# Mutations in a minibinder against a bacterial cupin domain protein

A strand tryptophan, set among acidic side chains, was the most distinctive residue of the site on the target, a bacterial (S)-ureidoglycine aminohydrolase cupin domain-containing protein. All structures and outcomes here reflect a computational prediction of the interface, not laboratory measurement.

Target sequence: MKQLKNVSNIPSSELDDWGAVPEPVSEQISQLRGLIINENPDGSEAGIWECTPGIWTRLVMDAEISTFMSGHALFHPDDGETIDIKAGDTVYFDNNSKGTWEVLETIRKAYLTYKRD

Starting binder, 78 residues: MERERERERERRLRRRFERVLRRYLEWLREQGVSERAVRAADELVRRIAREAGPNPAAAVMAYMHDPDIVERVVRLAN

Predicted starting complex, target first:
Amino acid sequence: MKQLKNVSNIPSSELDDWGAVPEPVSEQISQLRGLIINENPDGSEAGIWECTPGIWTRLVMDAEISTFMSGHALFHPDDGETIDIKAGDTVYFDNNSKGTWEVLETIRKAYLTYKRD
Amino acid sequence: MERERERERERRLRRRFERVLRRYLEWLREQGVSERAVRAADELVRRIAREAGPNPAAAVMAYMHDPDIVERVVRLAN
């Protein structure tokens, strides 16, 4: 099925409720919304993702390249420099990257995840 | 129209649940978890999901509540 559409401005109400983040560490619990645009037999996935303010731990199982369209967050990897993320930034996460999200203003990203060995 | 949209949302959430669970179980195997433990995790998560629905949060909650099977717990939302 071929799908050609601009997904830049999908209202948050049209994203699916993906629930609370799994490992919150702050009293404010980040909520996820998202929509998978494309998924492939090799396991790769492209989509739109939103995360509301909060602090939570994250393991990035698959490699991911993401462009953030709005919001402000810090990603604190367990072993490395904090990445300050704002609208327009593109961030690469290697597979099995572990760190802590500190979401200051609801972030929205377009992402591609793909499997690496 | 509203009924059809709701059914479509339910299908998307169920598909995402299956995809998330499948990737999680595969990741456990990559970490060296025994096949017996992987099958136990699969069964547990699906049982909890039946009671909570096919929401990714339900799948995540399942392995948060069974540290022996999913000690290296991974959250699958991007």
């Amino acid at each position: 099925m071929k799908q050609l559409k601009n997904v830049s401005n999908i209202p948050s109400s049209e994203l699916d409720d993906w629930g609370a983040v799994p490992e919150p560490v702050s009293e404010q619990i980040s909520q996820l919304r998202g929509l998978i645009i494309n998924e492939n037999p090799d396991g790769s996935e492209a989509g739109i993702w939103e995360c509301t303010p909060g602090i939570w731990t994250r393991l990035v199982m698959d490699a991911e390249i993401s462009t953030f369209m709005s919001g402000h967050a810090l990603f604190h990897p367990d072993d490395g420099e904090t990445i300050d993320i704002k609208a327009g930034d593109t961030v690469y996460f290697d597979n099995n990257s572990k760190g802590t999200w500190e979401v200051l203003e609801t972030i929205r990203k377009a992402y591609l995840t793909y499997k690496r060995d | 129209m509203e009924r059809e949209r709701e059914r479509e949302r339910e299908r998307r959430l169920r598909r995402r649940f299956e995809r998330v669970l499948r990737r999680y179980l595969e990741w456990l195997r990559e970490q060296g978890v025994s096949e017996r433990a992987v099958r136990a995790a699969d069964e547990l998560v699906r049982r909890i999901a039946r009671e909570a629905g096919p929401n990714p949060a339900a799948a995540v909650m399942a392995y948060m509540h069974d540290p022996d099977i999913v000690e290296r717990v991974v959250r699958l939302a991007n």

The binder engaged mainly through helix 1. Its Arg12, Arg15, Arg19 and Arg23 formed salt bridges along the target's Asp16, Glu39, Glu45 and Asp62. Binder Arg16 rested against target Trp18 and Ile36, while binder Trp27 covered target Leu59 and Met61.

## 1. W27Y, N55E, V60L, L76E

The calculation strongly disfavored W27Y, N55E, V60L and L76E relative to the starting design. The variant could not be placed reliably on the target. Binder Trp27 had combined hydrophobic packing with a hydrogen bond to target Asn96, which a smaller ring may reproduce poorly, although the other mutations could also have contributed.

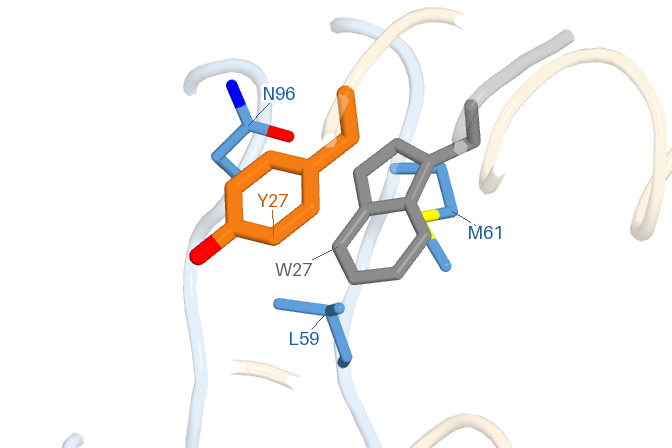
W27Y beside target Leu59, Met61 and Asn96, with the old side chain gray, the new one orange and target residues blue. Only one of the repeated predictions is pictured each time, with dashes for its possible hydrogen bonds; the text follows the consensus of the predictions, so the two can differ.

## 2. R19G, E26D, W27Y, N78L

With R19G, E26D, W27Y and N78L, the binder was predicted to bind more weakly than the start. Its placement was uncertain. Glycine removed the binder side chain that had bridged target Glu39 and Glu45, and aspartate shortened the one reaching target Lys115. Either could have compounded the replacement of binder Trp27.

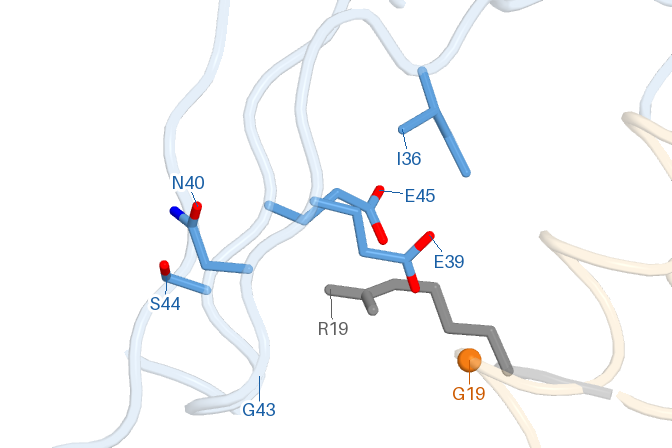
R19G near target Glu39, Gly43, Ser44 and Glu45.

## 3. L28W, A52R, V60S

L28W, A52R and V60S were favored by the calculation, and this variant became the current lead. None of these positions held a stable target contact before or after. The binder shifted, however: its Arg16 paired with target Glu45, its Tyr24 met target Met61, and its Pro56 met target Trp18, while its Arg12 left target Leu35. The benefit was presumably indirect.

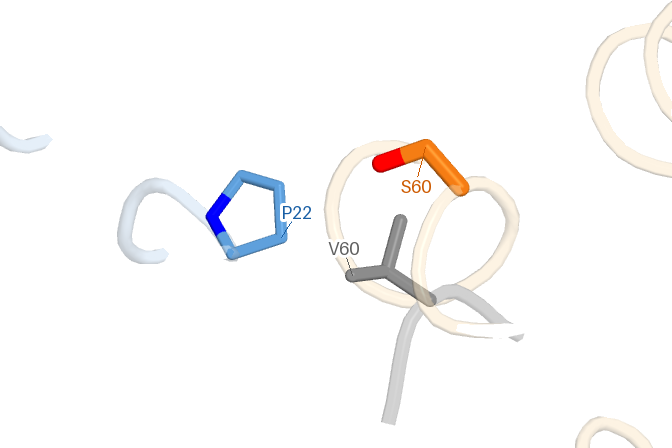
V60S with target Pro22.

## 4. R12Q, P56I

Predicted binding was much weaker with R12Q and P56I than for the current lead. No dependable binding geometry emerged. Neutral glutamine could not preserve the salt bridge from binder Arg12 to target Asp16, and isoleucine replaced the proline lying against target Trp18. The two effects could not be separated.

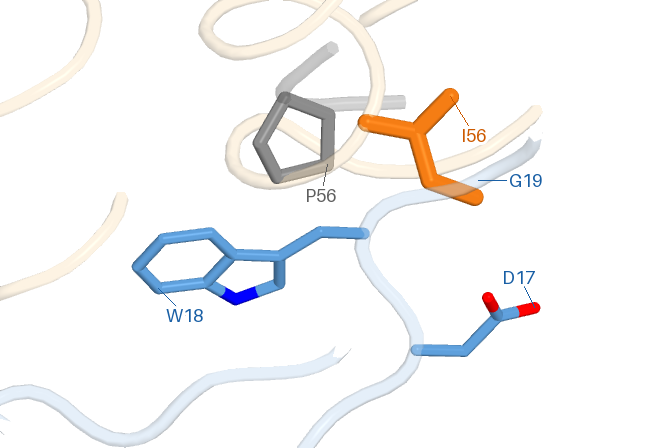
P56I near target Asp17, Trp18 and Gly19.

## 5. L25V, S60V, H65N, R72E

The variant carrying L25V, S60V, H65N and R72E was predicted to bind more tightly and became the current lead, with valine restored at position 60. Among the mutated residues, only binder Asn65 engaged the target, packing against its Leu59 and making a backbone hydrogen bond with its Lys98. The earlier histidine had made no lasting contact, so the compact amide may have fitted better.

The binder also moved. Its Asn55 gained contacts with target Asp17 and Trp18, and its Ala59 with target Pro22. In exchange, its Pro56 and Ala57 left target Trp18, and its Arg16 left target Glu45.

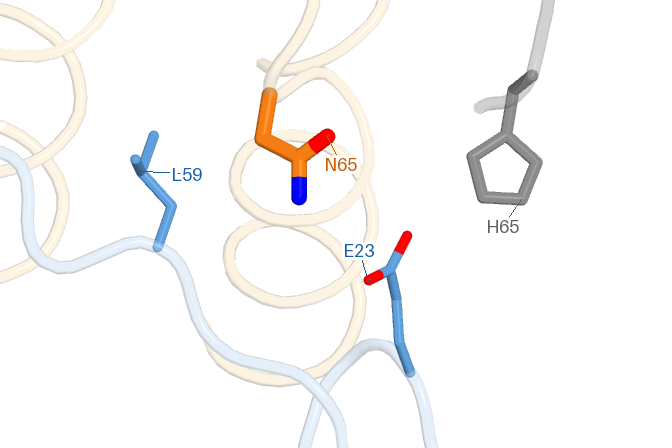
H65N near target Glu23 and Leu59, with the old binder superimposed on the new pose.

## 6. A57G, M61R

A57G with M61R was strongly disfavored by the calculation. Neither original residue had steadily touched the target. Binder Arg61 and Asn65 now lay against target Pro22, while binder Asn55, Ala59 and Tyr63 lost their packing on target Gly19, Pro22 and Glu23, respectively. A flexible glycine and a long arginine may together have unsettled helix 3.

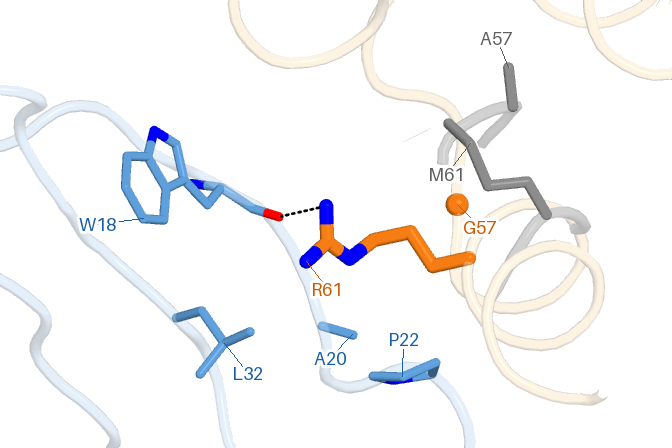
M61R and A57G near target Trp18 and Pro22, with the old binder superimposed on the new pose.

## 7. R19P, V45F, P54F, A59T

Combining R19P, V45F, P54F and A59T gave much weaker predicted binding. The complex could not be modelled with confidence. Proline removed binder Arg19's salt bridges and its hydrogen bonds to the backbone of target Gly43 and Ser44. Lacking an amide hydrogen, proline also tends to break helices, making it a plausible but unproven cause.

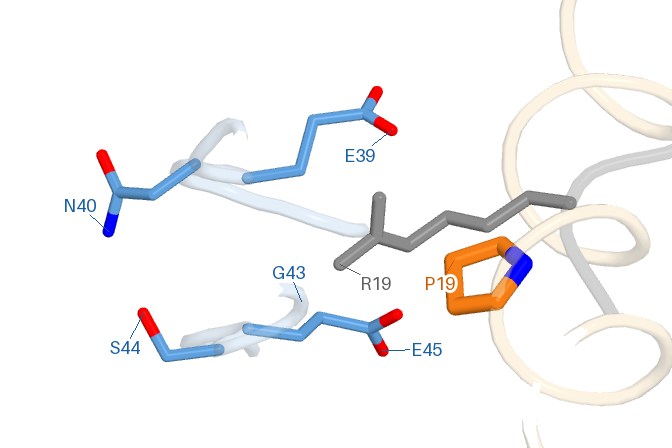
R19P near target Glu39, Gly43, Ser44 and Glu45, overlaid on the earlier pose.

## 8. R12M, A62V

The calculation heavily disfavored R12M with A62V. It found no reliable arrangement of the chains. Methionine kept much of binder Arg12's length but offered no charge to target Asp16, and valine added bulk where binder Ala62 had fitted against target Pro22. Lost attraction, crowding or both could explain the result.

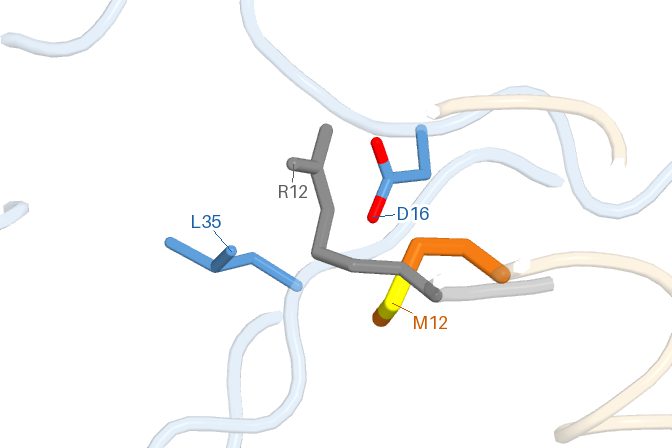
R12M beside target Asp16 and Leu35.

## 9. R12K, A59I, A62G

A binder with R12K, A59I and A62G was predicted to bind more weakly. Its Lys12 preserved the salt bridge to target Asp16, and its Ile59 still met target Pro22. Its Gly62, however, only grazed that proline, where alanine had packed. The missing methyl group and glycine's low helix propensity offered one possible explanation.

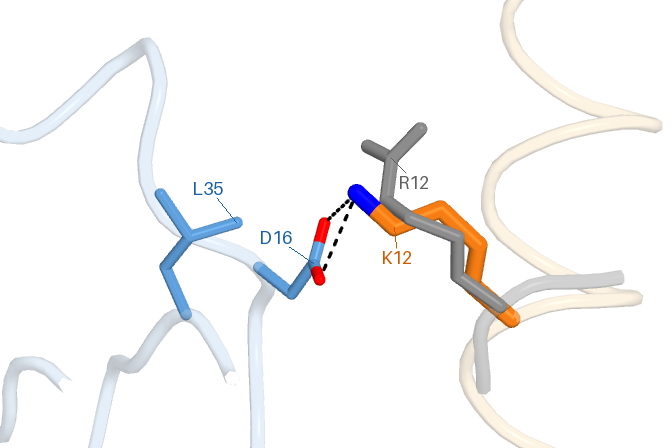
R12K beside target Asp16 and Leu35.

## 10. E6R, A58L

E6R and A58L left predicted binding essentially unchanged and were not carried forward. Neither binder position made a persistent target contact in either form. Extra positive charge apparently offered little without a partner in reach, even against an acidic site.

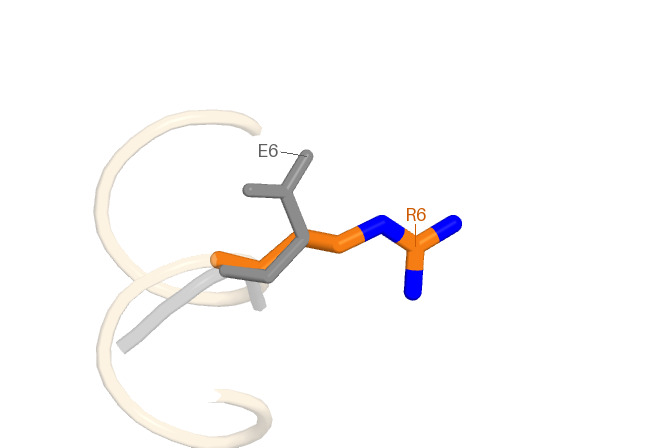
E6R, with no target residue close enough to draw.

## 11. R12L, R16M, R19P

Together, R12L, R16M and R19P were strongly disfavored by the calculation. The binder's position was left unresolved. The replaced arginines had contacted target Asp16, Trp18, Ile36, Glu39 and Glu45. Nonpolar side chains could not supply the salt bridges, and proline probably distorted helix 1 as well.

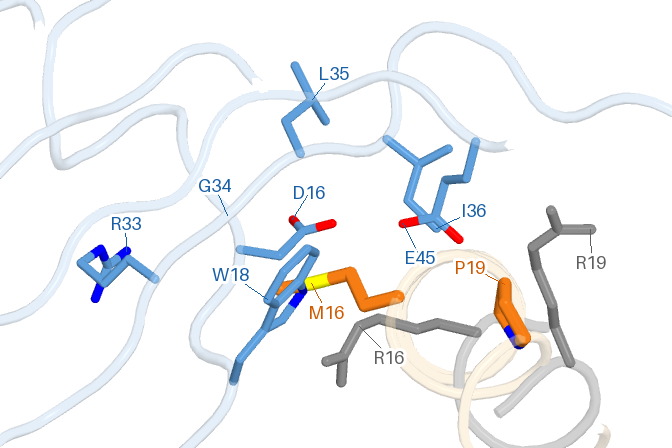
R19P and R16M near target Trp18, Ile36 and Glu45, overlaid on the earlier pose.

## 12. R12K, R16V, A59M, Y63N

Much weaker binding was predicted for R12K, R16V, A59M and Y63N. Binder Lys12 and Met59 retained their target partners, but the short Val16 reached only target Trp18, losing Ile36. Binder Asn63 made a backbone hydrogen bond with target Glu23 in place of tyrosine's packing. Binder Arg19 and Asn55 also lost their hydrogen bonds to the target backbone, and new packing elsewhere apparently did not compensate.

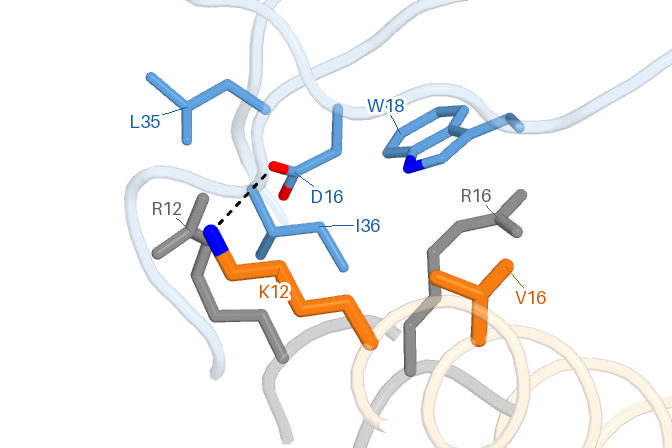
R12K and R16V near target Asp16, Trp18, Leu35 and Ile36.

## 13. R19K, R23K, W27Q

The R19K, R23K and W27Q variant was predicted to bind far more weakly. Both lysines kept the salt bridges, but binder Lys19 lacked arginine's hydrogen bonds to target Gly43 and Ser44. Binder Gln27 retained target Met61 while losing Leu59 and Asn96, and binder Tyr63 and Asn65 lost contacts too. Charge alone therefore seemed insufficient: arginine's branched donor group, tryptophan's broad ring or both probably mattered.

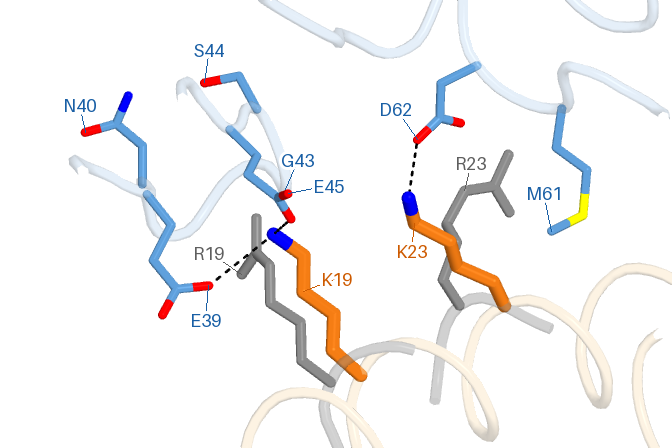
R19K and R23K near target Glu39, Glu45, Met61 and Asp62.

## 14. L13Y, W27Y

The calculation strongly disfavored L13Y with W27Y. Where leucine had only brushed the surface, binder Tyr13 packed against and hydrogen-bonded to target Asp16 and Trp18. It may have displaced its neighbours, since binder Arg12 lost its bridge to target Asp16 and binder Arg16 moved from target Trp18 to Glu45. Binder Tyr27 kept the hydrophobic packing but not the hydrogen bond to target Asn96.

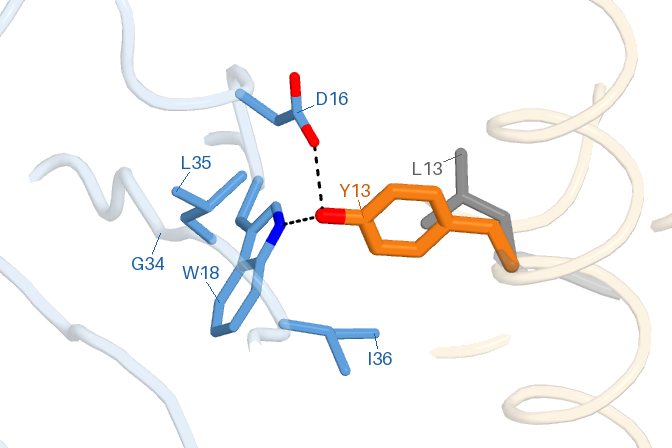
L13Y near target Asp16, Trp18 and Ile36, with the old binder superimposed on the new pose.

## 15. V20A, R23N, W27Y, N55E

Predicted binding weakened sharply with V20A, R23N, W27Y and N55E. No trustworthy complex was obtained. Asparagine could not replace binder Arg23's salt bridge to target Asp62, and glutamate brought negative charge where binder Asn55 had bonded to the backbone of target Asp17. Either might have added to the loss of binder Trp27.

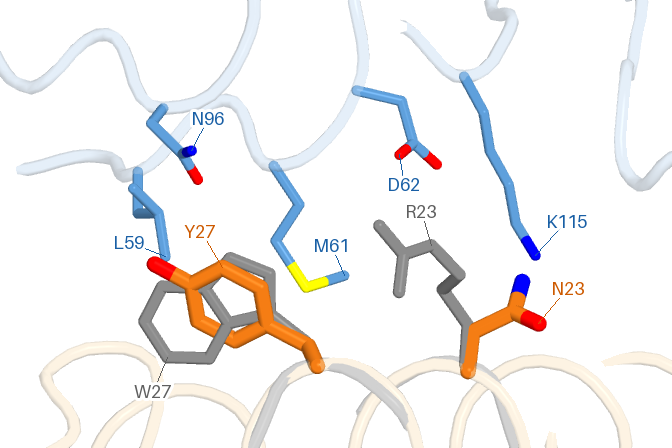
R23N and W27Y near target Leu59, Met61, Asp62 and Asn96, overlaid on the earlier pose.

## 16. R16M, R19Y, W27H

R16M, R19Y and W27H were heavily disfavored by the calculation. The variant had no well-defined placement. Tyrosine could not form salt bridges with target Glu39 and Glu45, histidine offered less surface to target Leu59 and Met61, and methionine replaced the arginine against target Trp18. Several anchors were probably weakened at once.

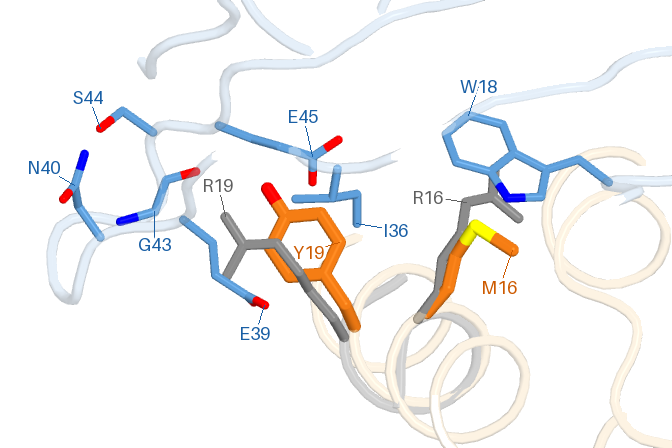
R19Y and R16M near target Trp18, Ile36, Glu39 and Glu45, overlaid on the earlier pose.

## 17. V20Q, A58I

With V20Q and A58I, the binder was predicted to bind more tightly and became the current lead. Neither position consistently touched the target before or after, so the contacts did not explain the gain.

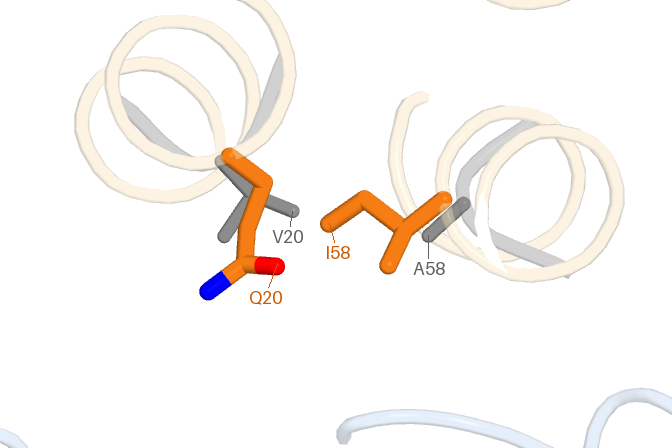
V20Q and A58I, with no target residue close enough to draw.

## 18. Y24A, Q31M

Y24A with Q31M was disfavored by the calculation. Alanine lost the packing of binder Tyr24 against target Met61, whereas binder residue 31 only skimmed target Asn96 in either form. The missing aromatic ring was the likelier cause, although it was not tested alone.

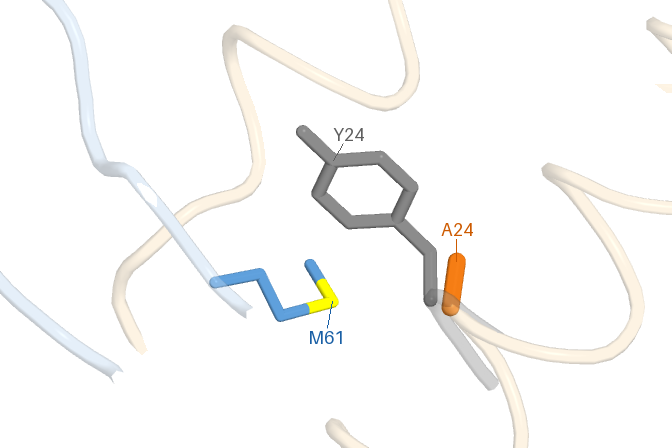
Y24A beside target Met61.

## The final design and what the target wants

Variant 17 was the best overall and was predicted to bind much more tightly than the start. It carried V20Q, L25V, L28W, A52R, A58I, H65N and R72E, of which only H65N supplied a steady target contact.

Final sequence: MERERERERERRLRRRFERQLRRYVEWWREQGVSERAVRAADELVRRIARERGPNPAIAVMAYMNDPDIVEEVVRLAN

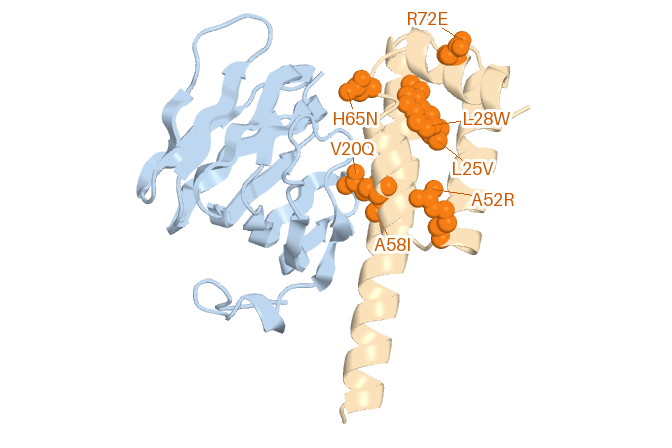
The final complex, with the target pale blue, the binder pale orange and side chains differing from the start as orange spheres.

The predictions favored a helix presenting a row of arginines: binder Arg12 for target Asp16, Arg16 for target Trp18 and Ile36, Arg19 for target Glu39, Glu45 and the nearby backbone, and Arg23 for target Asp62. Further along, they favored large aromatics, with binder Tyr24 on target Met61 and binder Trp27 spanning target Leu59, Met61 and Asn96. Acidic binder Glu26 and Asp66 complemented target Lys115 and Lys98.

On helix 3 and the following loop, the favored designs placed small Ala59 and Ala62 against target Pro22, Tyr63 against target Glu23, and the compact amides Asn55 and Asn65 beside target Trp18 and Leu59, respectively.

The predictions argued against neutralizing or shortening the interface arginines, shrinking the aromatics, introducing proline or glycine within helices, and adding bulk at binder position 13. Because every variant combined mutations, these preferences for individual positions remain inferences.